Student: The target is a GNAT family acetyltransferase from Gammaproteobacteria: MSQIPSVTIKPINWKETLPLRHKVLWPDKPVGFCLVDGDESAWHLGAYLDETMVGVASVFALGEQARLRKFAVDPEHQNKGIGSQMLTFIINALRQQGTVSTFWCDARESASAVYQRVGMKKYGERFFKGDIPYFKMSMSIK

The starting binder is a nanobody, numbered sequentially along its chain: QVQLQESGGGLVQPGGSLRLSCAASGTSRFSINVGWYRQAPGKERELVASIFPQDYAKYAESVEGRFTISRDNVKNTLYLQMNSLKPEDTAMYYCRDNSYGSWGQGTQVTVSS

The predicted pose of the binder on its target:
């Protein structure tokens, strides 16, 4: 508990997501590879240690479903509970607002523990993006 | 699809106040984030304010401290309280559900000097 850094989580502009999306997810591609259709209208969050952004997440809604995309924590700060803090923040905010019923994502199999820890469950069949195995993961917000 | 209807615009003197409302109708509710935009004659439509979960609000610099965005999820209504109005606030004001990309028809605000 006392060794987990406390982060400030706040909404950010879609352009502000790009440095960490690029650094963590697509370091060998141009920054433009990090764009997501619908970025201008999505809910983007940054996690900060002081003035340094150390995590990003983006939440897209269609109807009553909210999808997490491009969830990334700076490698220098991984495995310190920052991801769990961001997911918990998102889940609590969606429950409080009451406009969606389902929160879901495509999760790497190797990372499924962080999603399970916050209450998400695997759904559907295992699938692959390239050679990397994935599951859809979801939870009820109601 | 959400259907949006703005109201509350009008003519007001500098320094005055107006409260805009935007009602969502049909079977849908406002989604995760919603906002107000404005367009003055000869200018591009610009963001005025957005509101996100936990009532986190983001404002254009030109209106910060004077305008307040809020939403009522029971009434399914978005509000913009505009205080200390200036002639440069004169514009057509639109609400938008940013998750669906839906726009309202607009309500005119005119601040006469």

How does it sit?

Tutor: All structures and outcomes here are computed, and none has been measured. In CDR1, Ile32 rests against the target's hydrophobic Trp43, Ala61 and Leu94. In CDR2, Phe52 and Pro53 also cover target Trp43, while CDR3 reaches target Ser41 and Gly63. This design is our parent sequence until a variant beats it.

Student: How do Phe30 to Thr and Pro53 to Tyr change affinity?

Tutor: Predicted affinity falls sharply, with no reliable pose. Phe30 only grazes target Thr99, but Pro53 fits against target Trp43, Ala93 and Gln97, where tyrosine may be too bulky.

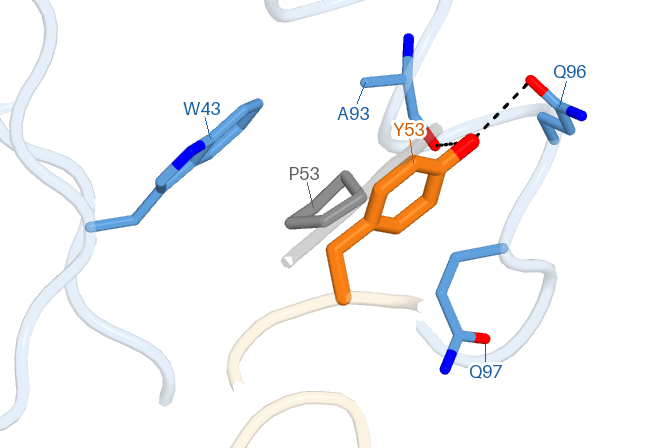
Pro53 to Tyr, old side chain gray and new orange, with target Trp43, Ala93 and Gln97 in blue. In every panel, a dashed line is a polar contact in that particular model; a bond that most other predictions lack is treated as absent in the text.

Student: Characterise the outcome of Pro53 to Val with Gln54 to Leu.

Tutor: Modelled binding is impaired. Valine loses proline's contact with target Ala93, and leucine loses glutamine's with target Phe89, so greasier side chains apparently fit no better.

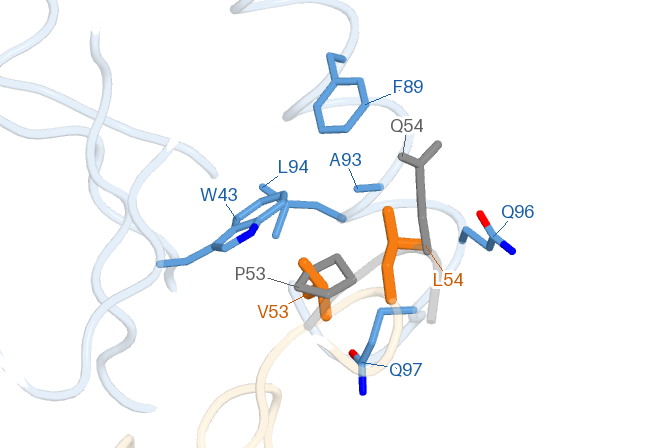
Pro53 to Val and Gln54 to Leu, with target Trp43, Phe89 and Ala93.

Student: Do Gln54 to Asp and Tyr100 to His strengthen the hold?

Tutor: No, predicted binding weakens, and the pose is uncertain. Aspartate may be too short and charged to replace Gln54 against target Phe89 and Ala93, though Tyr100's hydrogen bond to target Gly63 is also at stake.

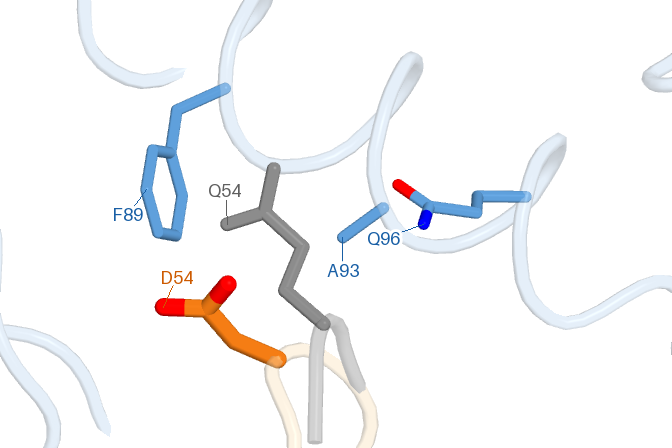
Gln54 to Asp, with target Phe89 and Ala93.

Student: Does the variant with Ile32 to Arg and Asn33 to Gln lose affinity?

Tutor: Yes, a large loss is predicted, without a dependable pose. Arginine's charge probably suits Ile32's hydrophobic patch poorly, and glutamine may disturb Asn33's hydrogen bond to target Ser41.

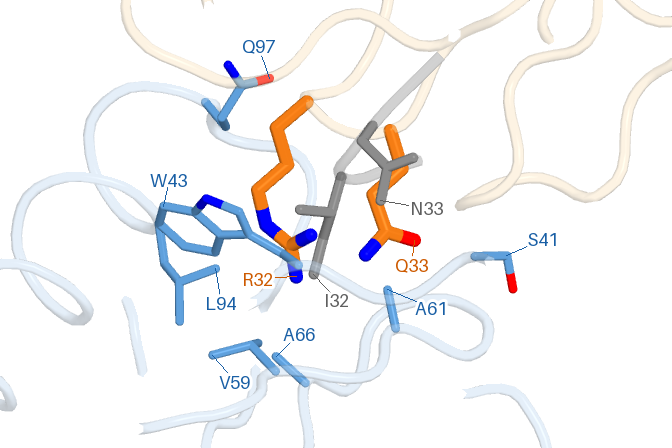
Ile32 to Arg and Asn33 to Gln, with target Ser41, Trp43 and Leu94.

Student: How do Phe30 to Leu, Ile32 to His and Pro53 to Leu affect affinity?

Tutor: Computed affinity drops steeply, and no clear pose emerges. Ile32 and Pro53 both touch target Trp43, so replacing them together may disrupt the central packing.

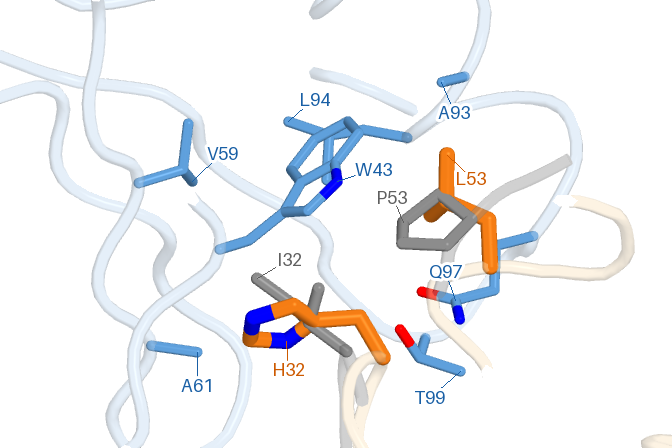
Ile32 to His and Pro53 to Leu, laid onto the parent's pose, with target Trp43, Ala61 and Leu94.

Student: What is the outcome of Phe52 to Trp, Pro53 to Leu and Asn98 to Tyr?

Tutor: Predicted binding is impaired, and placement is unsure. The larger side chains might crowd target Trp43, beside Phe52 and Pro53, or target Ser41, beside Asn98.

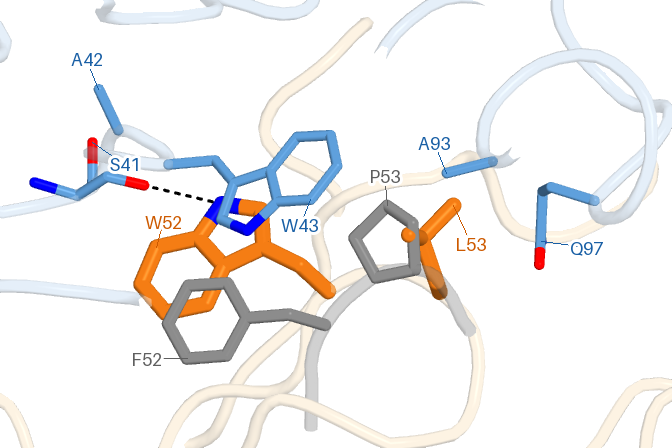
Phe52 to Trp and Pro53 to Leu, with target Ser41, Trp43 and Ala93.

Student: Do Tyr56 to Phe and Tyr100 to Val strengthen binding?

Tutor: No, modelled binding stays roughly level, so neither is kept. Phe56 retains target Pro11 and adds target Phe89, while Val100 lets go of target Gly63. Neither tyrosine hydroxyl seems essential.

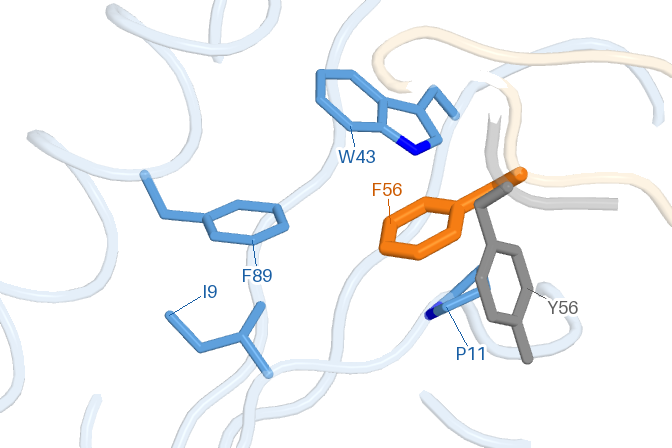
Tyr56 to Phe, with target Pro11 and Phe89.

Student: Do Arg29 to Pro and Tyr56 to Gln cost affinity?

Tutor: Yes, the predicted loss is large and the pose unresolved. Proline cannot supply Arg29's hydrogen bond to the backbone of target Gly98, and polar glutamine may cover target Pro11 less well than tyrosine.

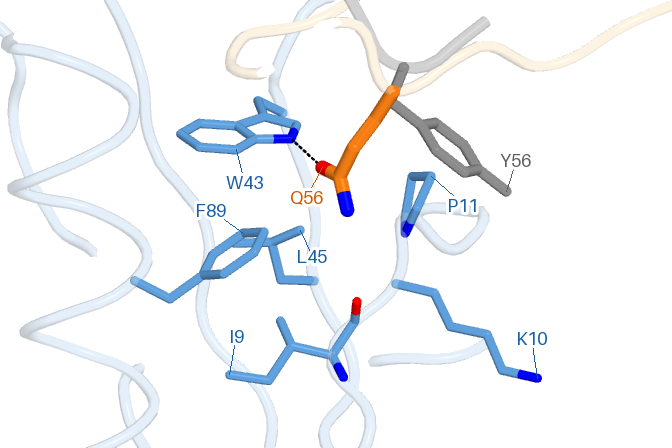
Tyr56 to Gln, with target Pro11, Trp43 and Phe89.

Student: How do Ser28 to Ile and Tyr100 to Arg change affinity?

Tutor: Expected affinity is about the same, and the parent sequence stays. Position 28 makes no lasting contact either way, and Arg100 preserves tyrosine's hydrogen bond to target Gly63.

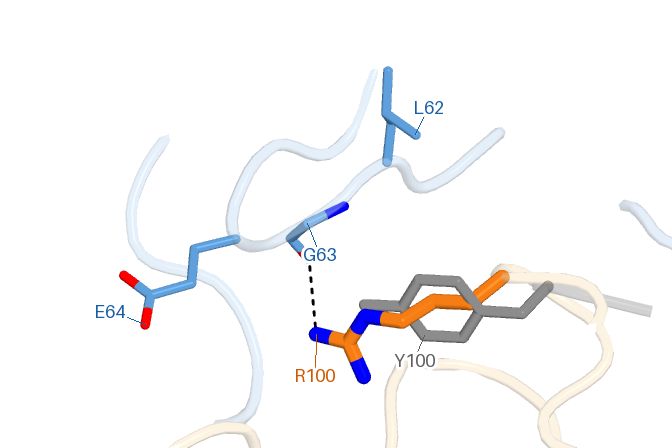
Tyr100 to Arg, with target Gly63 and Glu64.

Student: Characterise Ile32 to Arg with Tyr56 to Ser.

Tutor: Predicted binding is badly impaired, with no trustworthy pose. Arginine again brings charge to a hydrophobic position, and serine is probably too small to cover target Pro11.

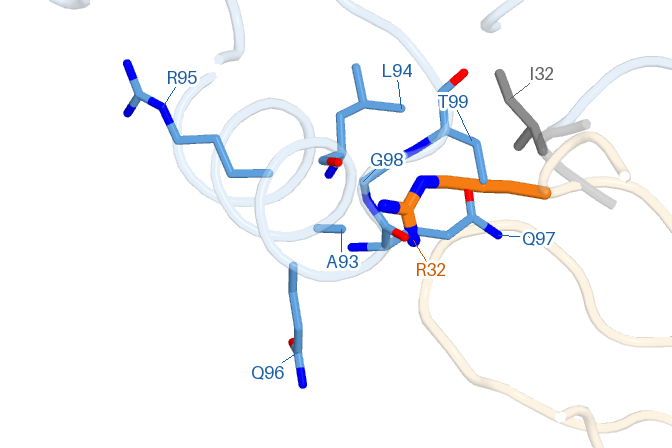
Ile32 to Arg, laid onto the parent's pose, with target Leu94 and Gln97.

Student: Do Tyr56 to Ile, Lys58 to Asn and Asn98 to Gln tighten the hold?

Tutor: No, computed binding is about unchanged, and none carries forward. Ile56 still meets target Pro11, and position 58 remains peripheral. Gln98 hydrogen-bonds to target Ser41, though Asn33 stops doing so.

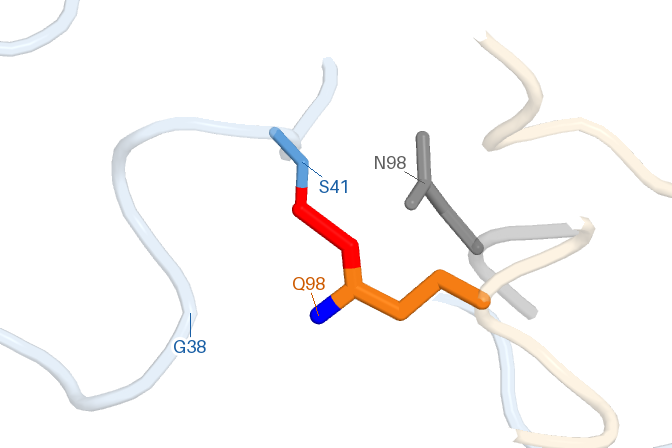
Asn98 to Gln, with the parent laid onto the new pose, near target Gly38 and Ser41.

Student: Does the variant with Ser31 to Asn and Asn33 to Ser lose affinity?

Tutor: No, it gains greatly in predicted affinity and becomes the parent sequence. Where Ser31 only brushes the surface, Asn31 hydrogen-bonds to target Thr99 and Gly63. Ser33 keeps the bond to target Ser41, and binder Ser99 now pairs backbone to backbone with target Gly63. Either mutation could be responsible.

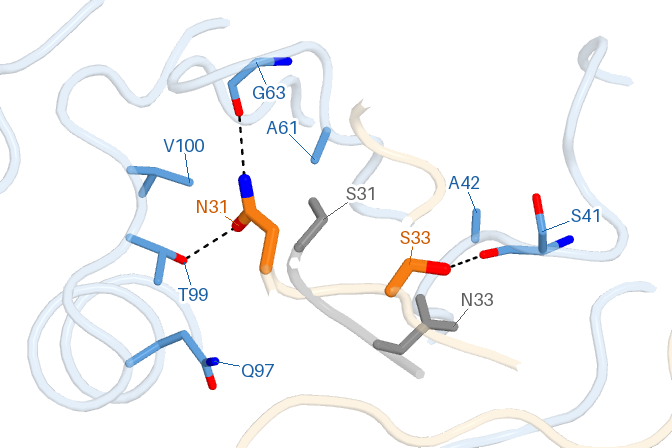
Ser31 to Asn and Asn33 to Ser, with target Ser41, Gly63 and Thr99.

Student: How do Arg29 to Gln, Ile32 to Glu and Ser99 to Tyr change affinity?

Tutor: Modelled affinity falls far, leaving no credible pose. In the parent sequence, Ile32 lies against target Val59, Ala61 and Leu94, where burying a carboxylate is probably costly. The other mutations may disturb contacts with target Gln97 and Gly63.

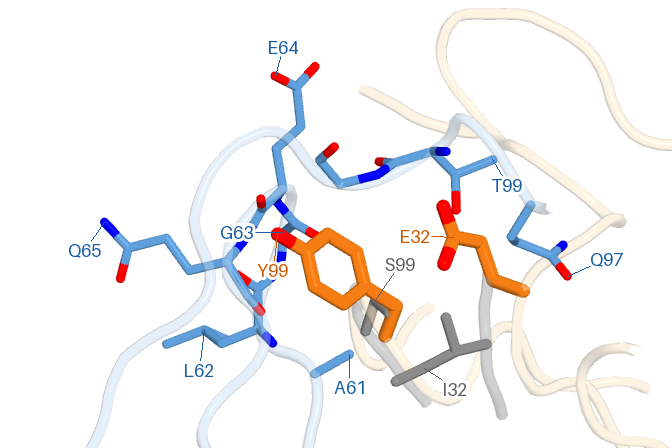
Ile32 to Glu and Ser99 to Tyr, laid onto the parent's pose, with target Ala61 and Gly63.

Student: What is the outcome of Ser33 to Thr, Phe52 to Ala and Pro53 to Phe?

Tutor: Predicted binding is severely impaired. Thr33 loses the hydrogen bond to target Ser41, and Ala52 no longer reaches target Ala42. Phe53 adds contact with target Ala93 and Gln97, apparently without compensating.

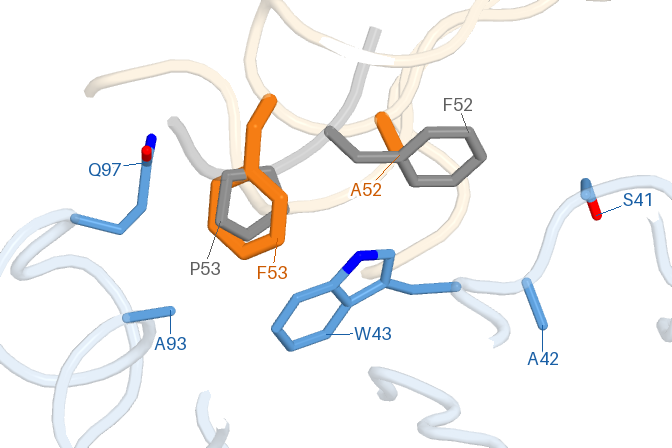
Pro53 to Phe and Phe52 to Ala, with target Ala42, Trp43 and Ala93.

Student: Do Asn31 to Ser and Phe52 to Tyr strengthen binding?

Tutor: No, computed binding weakens. Ser31 gives up the hydrogen bonds to target Gly63 and Thr99, and binder Ser99 loses its backbone pairing. Tyr52 keeps phenylalanine's contacts and adds target Ser41, but could still share the blame.

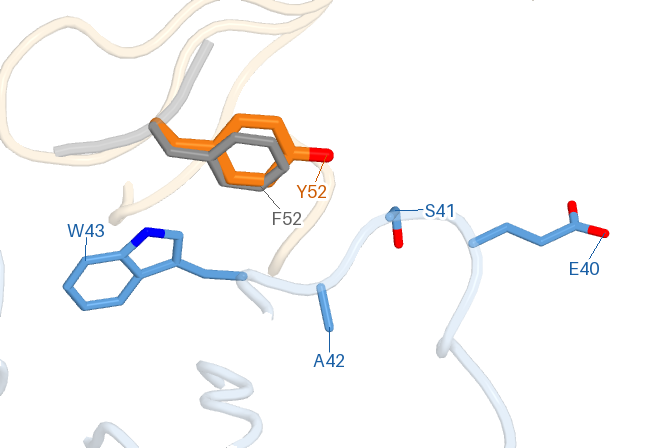
Phe52 to Tyr, with target Ser41, Ala42 and Trp43.

Student: Do Ser28 to Thr, Phe30 to Leu and Lys58 to Glu cost affinity?

Tutor: No, predicted affinity rises, and all three enter the parent sequence. The contacts do not explain why: Thr28 makes no steady contact, Leu30 loses a backbone hydrogen bond to target Gln97, and Glu58 loses lysine's hold on target Pro11 and Ile12.

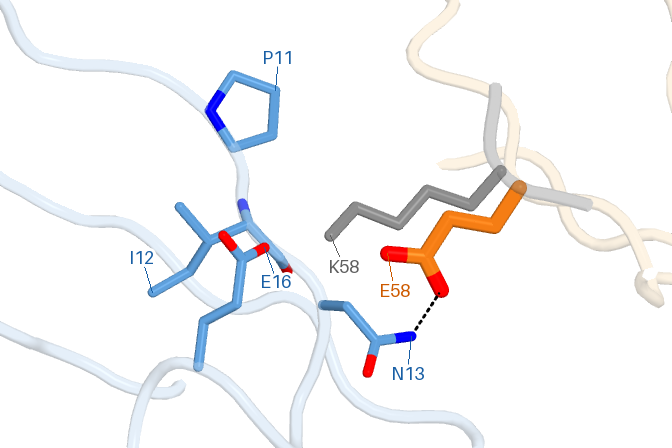
Lys58 to Glu, with target Pro11, Ile12 and Asn13.

Student: How do Asn31 to Glu, Pro53 to Ser and Tyr100 to His change affinity?

Tutor: Expected affinity drops sharply, and the pose is unreliable. Glutamate cannot donate hydrogen bonds as Asn31 does to the backbone of target Gly63, and serine may weaken proline's packing against target Trp43.

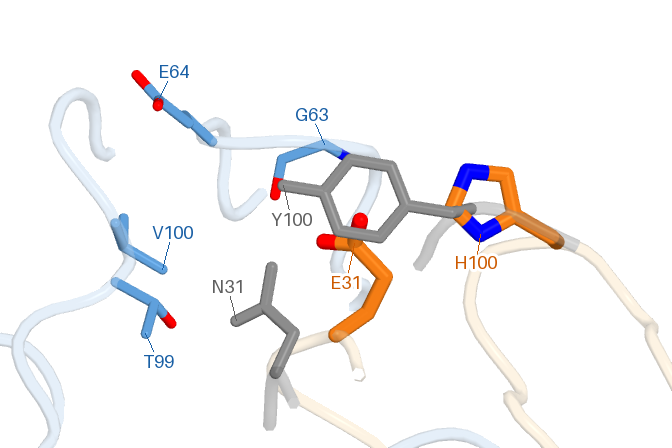
Asn31 to Glu and Tyr100 to His, with target Gly63, Glu64 and Thr99.

Student: Characterise Asn31 to Ser with Ser99 to Gly.

Tutor: Predicted binding improves, and both are kept. Ser31 again gives up asparagine's hydrogen bonds, but this time Gly99 retains the backbone pairing with target Gly63, perhaps through glycine's flexibility. Binder Arg29 also regains target Gly98, and binder Pro53 regains target Gln97.

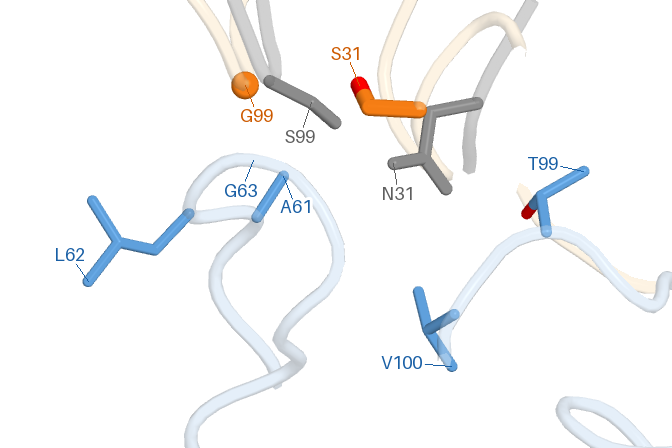
Asn31 to Ser and Ser99 to Gly, with target Ala61, Gly63 and Thr99.

Student: Which design is best overall?

Tutor: That variant, predicted to bind far better than the start. It carries Ser28 to Thr, Phe30 to Leu, Asn33 to Ser, Lys58 to Glu and Ser99 to Gly: QVQLQESGGGLVQPGGSLRLSCAASGTTRLSISVGWYRQAPGKERELVASIFPQDYAEYAESVEGRFTISRDNVKNTLYLQMNSLKPEDTAMYYCRDNGYGSWGQGTQVTVSS

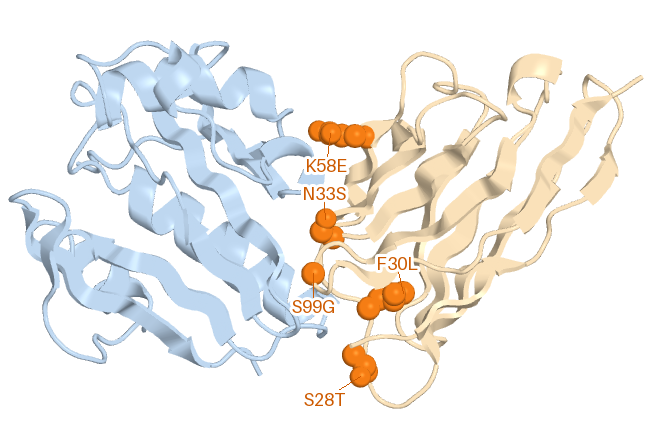
The final complex, target pale blue and binder pale orange, with side chains that differ from the start as orange spheres.

Student: What does this target want from a binder?

Tutor: The predictions favor a hydrophobic center: Ile32 against target Ala61 and Leu94, and Phe52 with compact Pro53 over target Trp43. Beside these, they favor neutral Gln54 along target Phe89 and Ala93, and an aromatic or aliphatic residue at 56 on target Pro11.

Around that center, they favor hydrogen bonds to the target's backbone, from Arg29 to target Gly98, small Ser33 to target Ser41, and Gly99 to target Gly63. Binder position 31 takes asparagine or serine depending on context, while 28, 58 and 100 are more tolerant.

Because the mutations come in groups, individual roles remain inferences. Still, the predictions argue against charged or polar residues at binder position 32, replacing Pro53, and serine or glutamine at 56.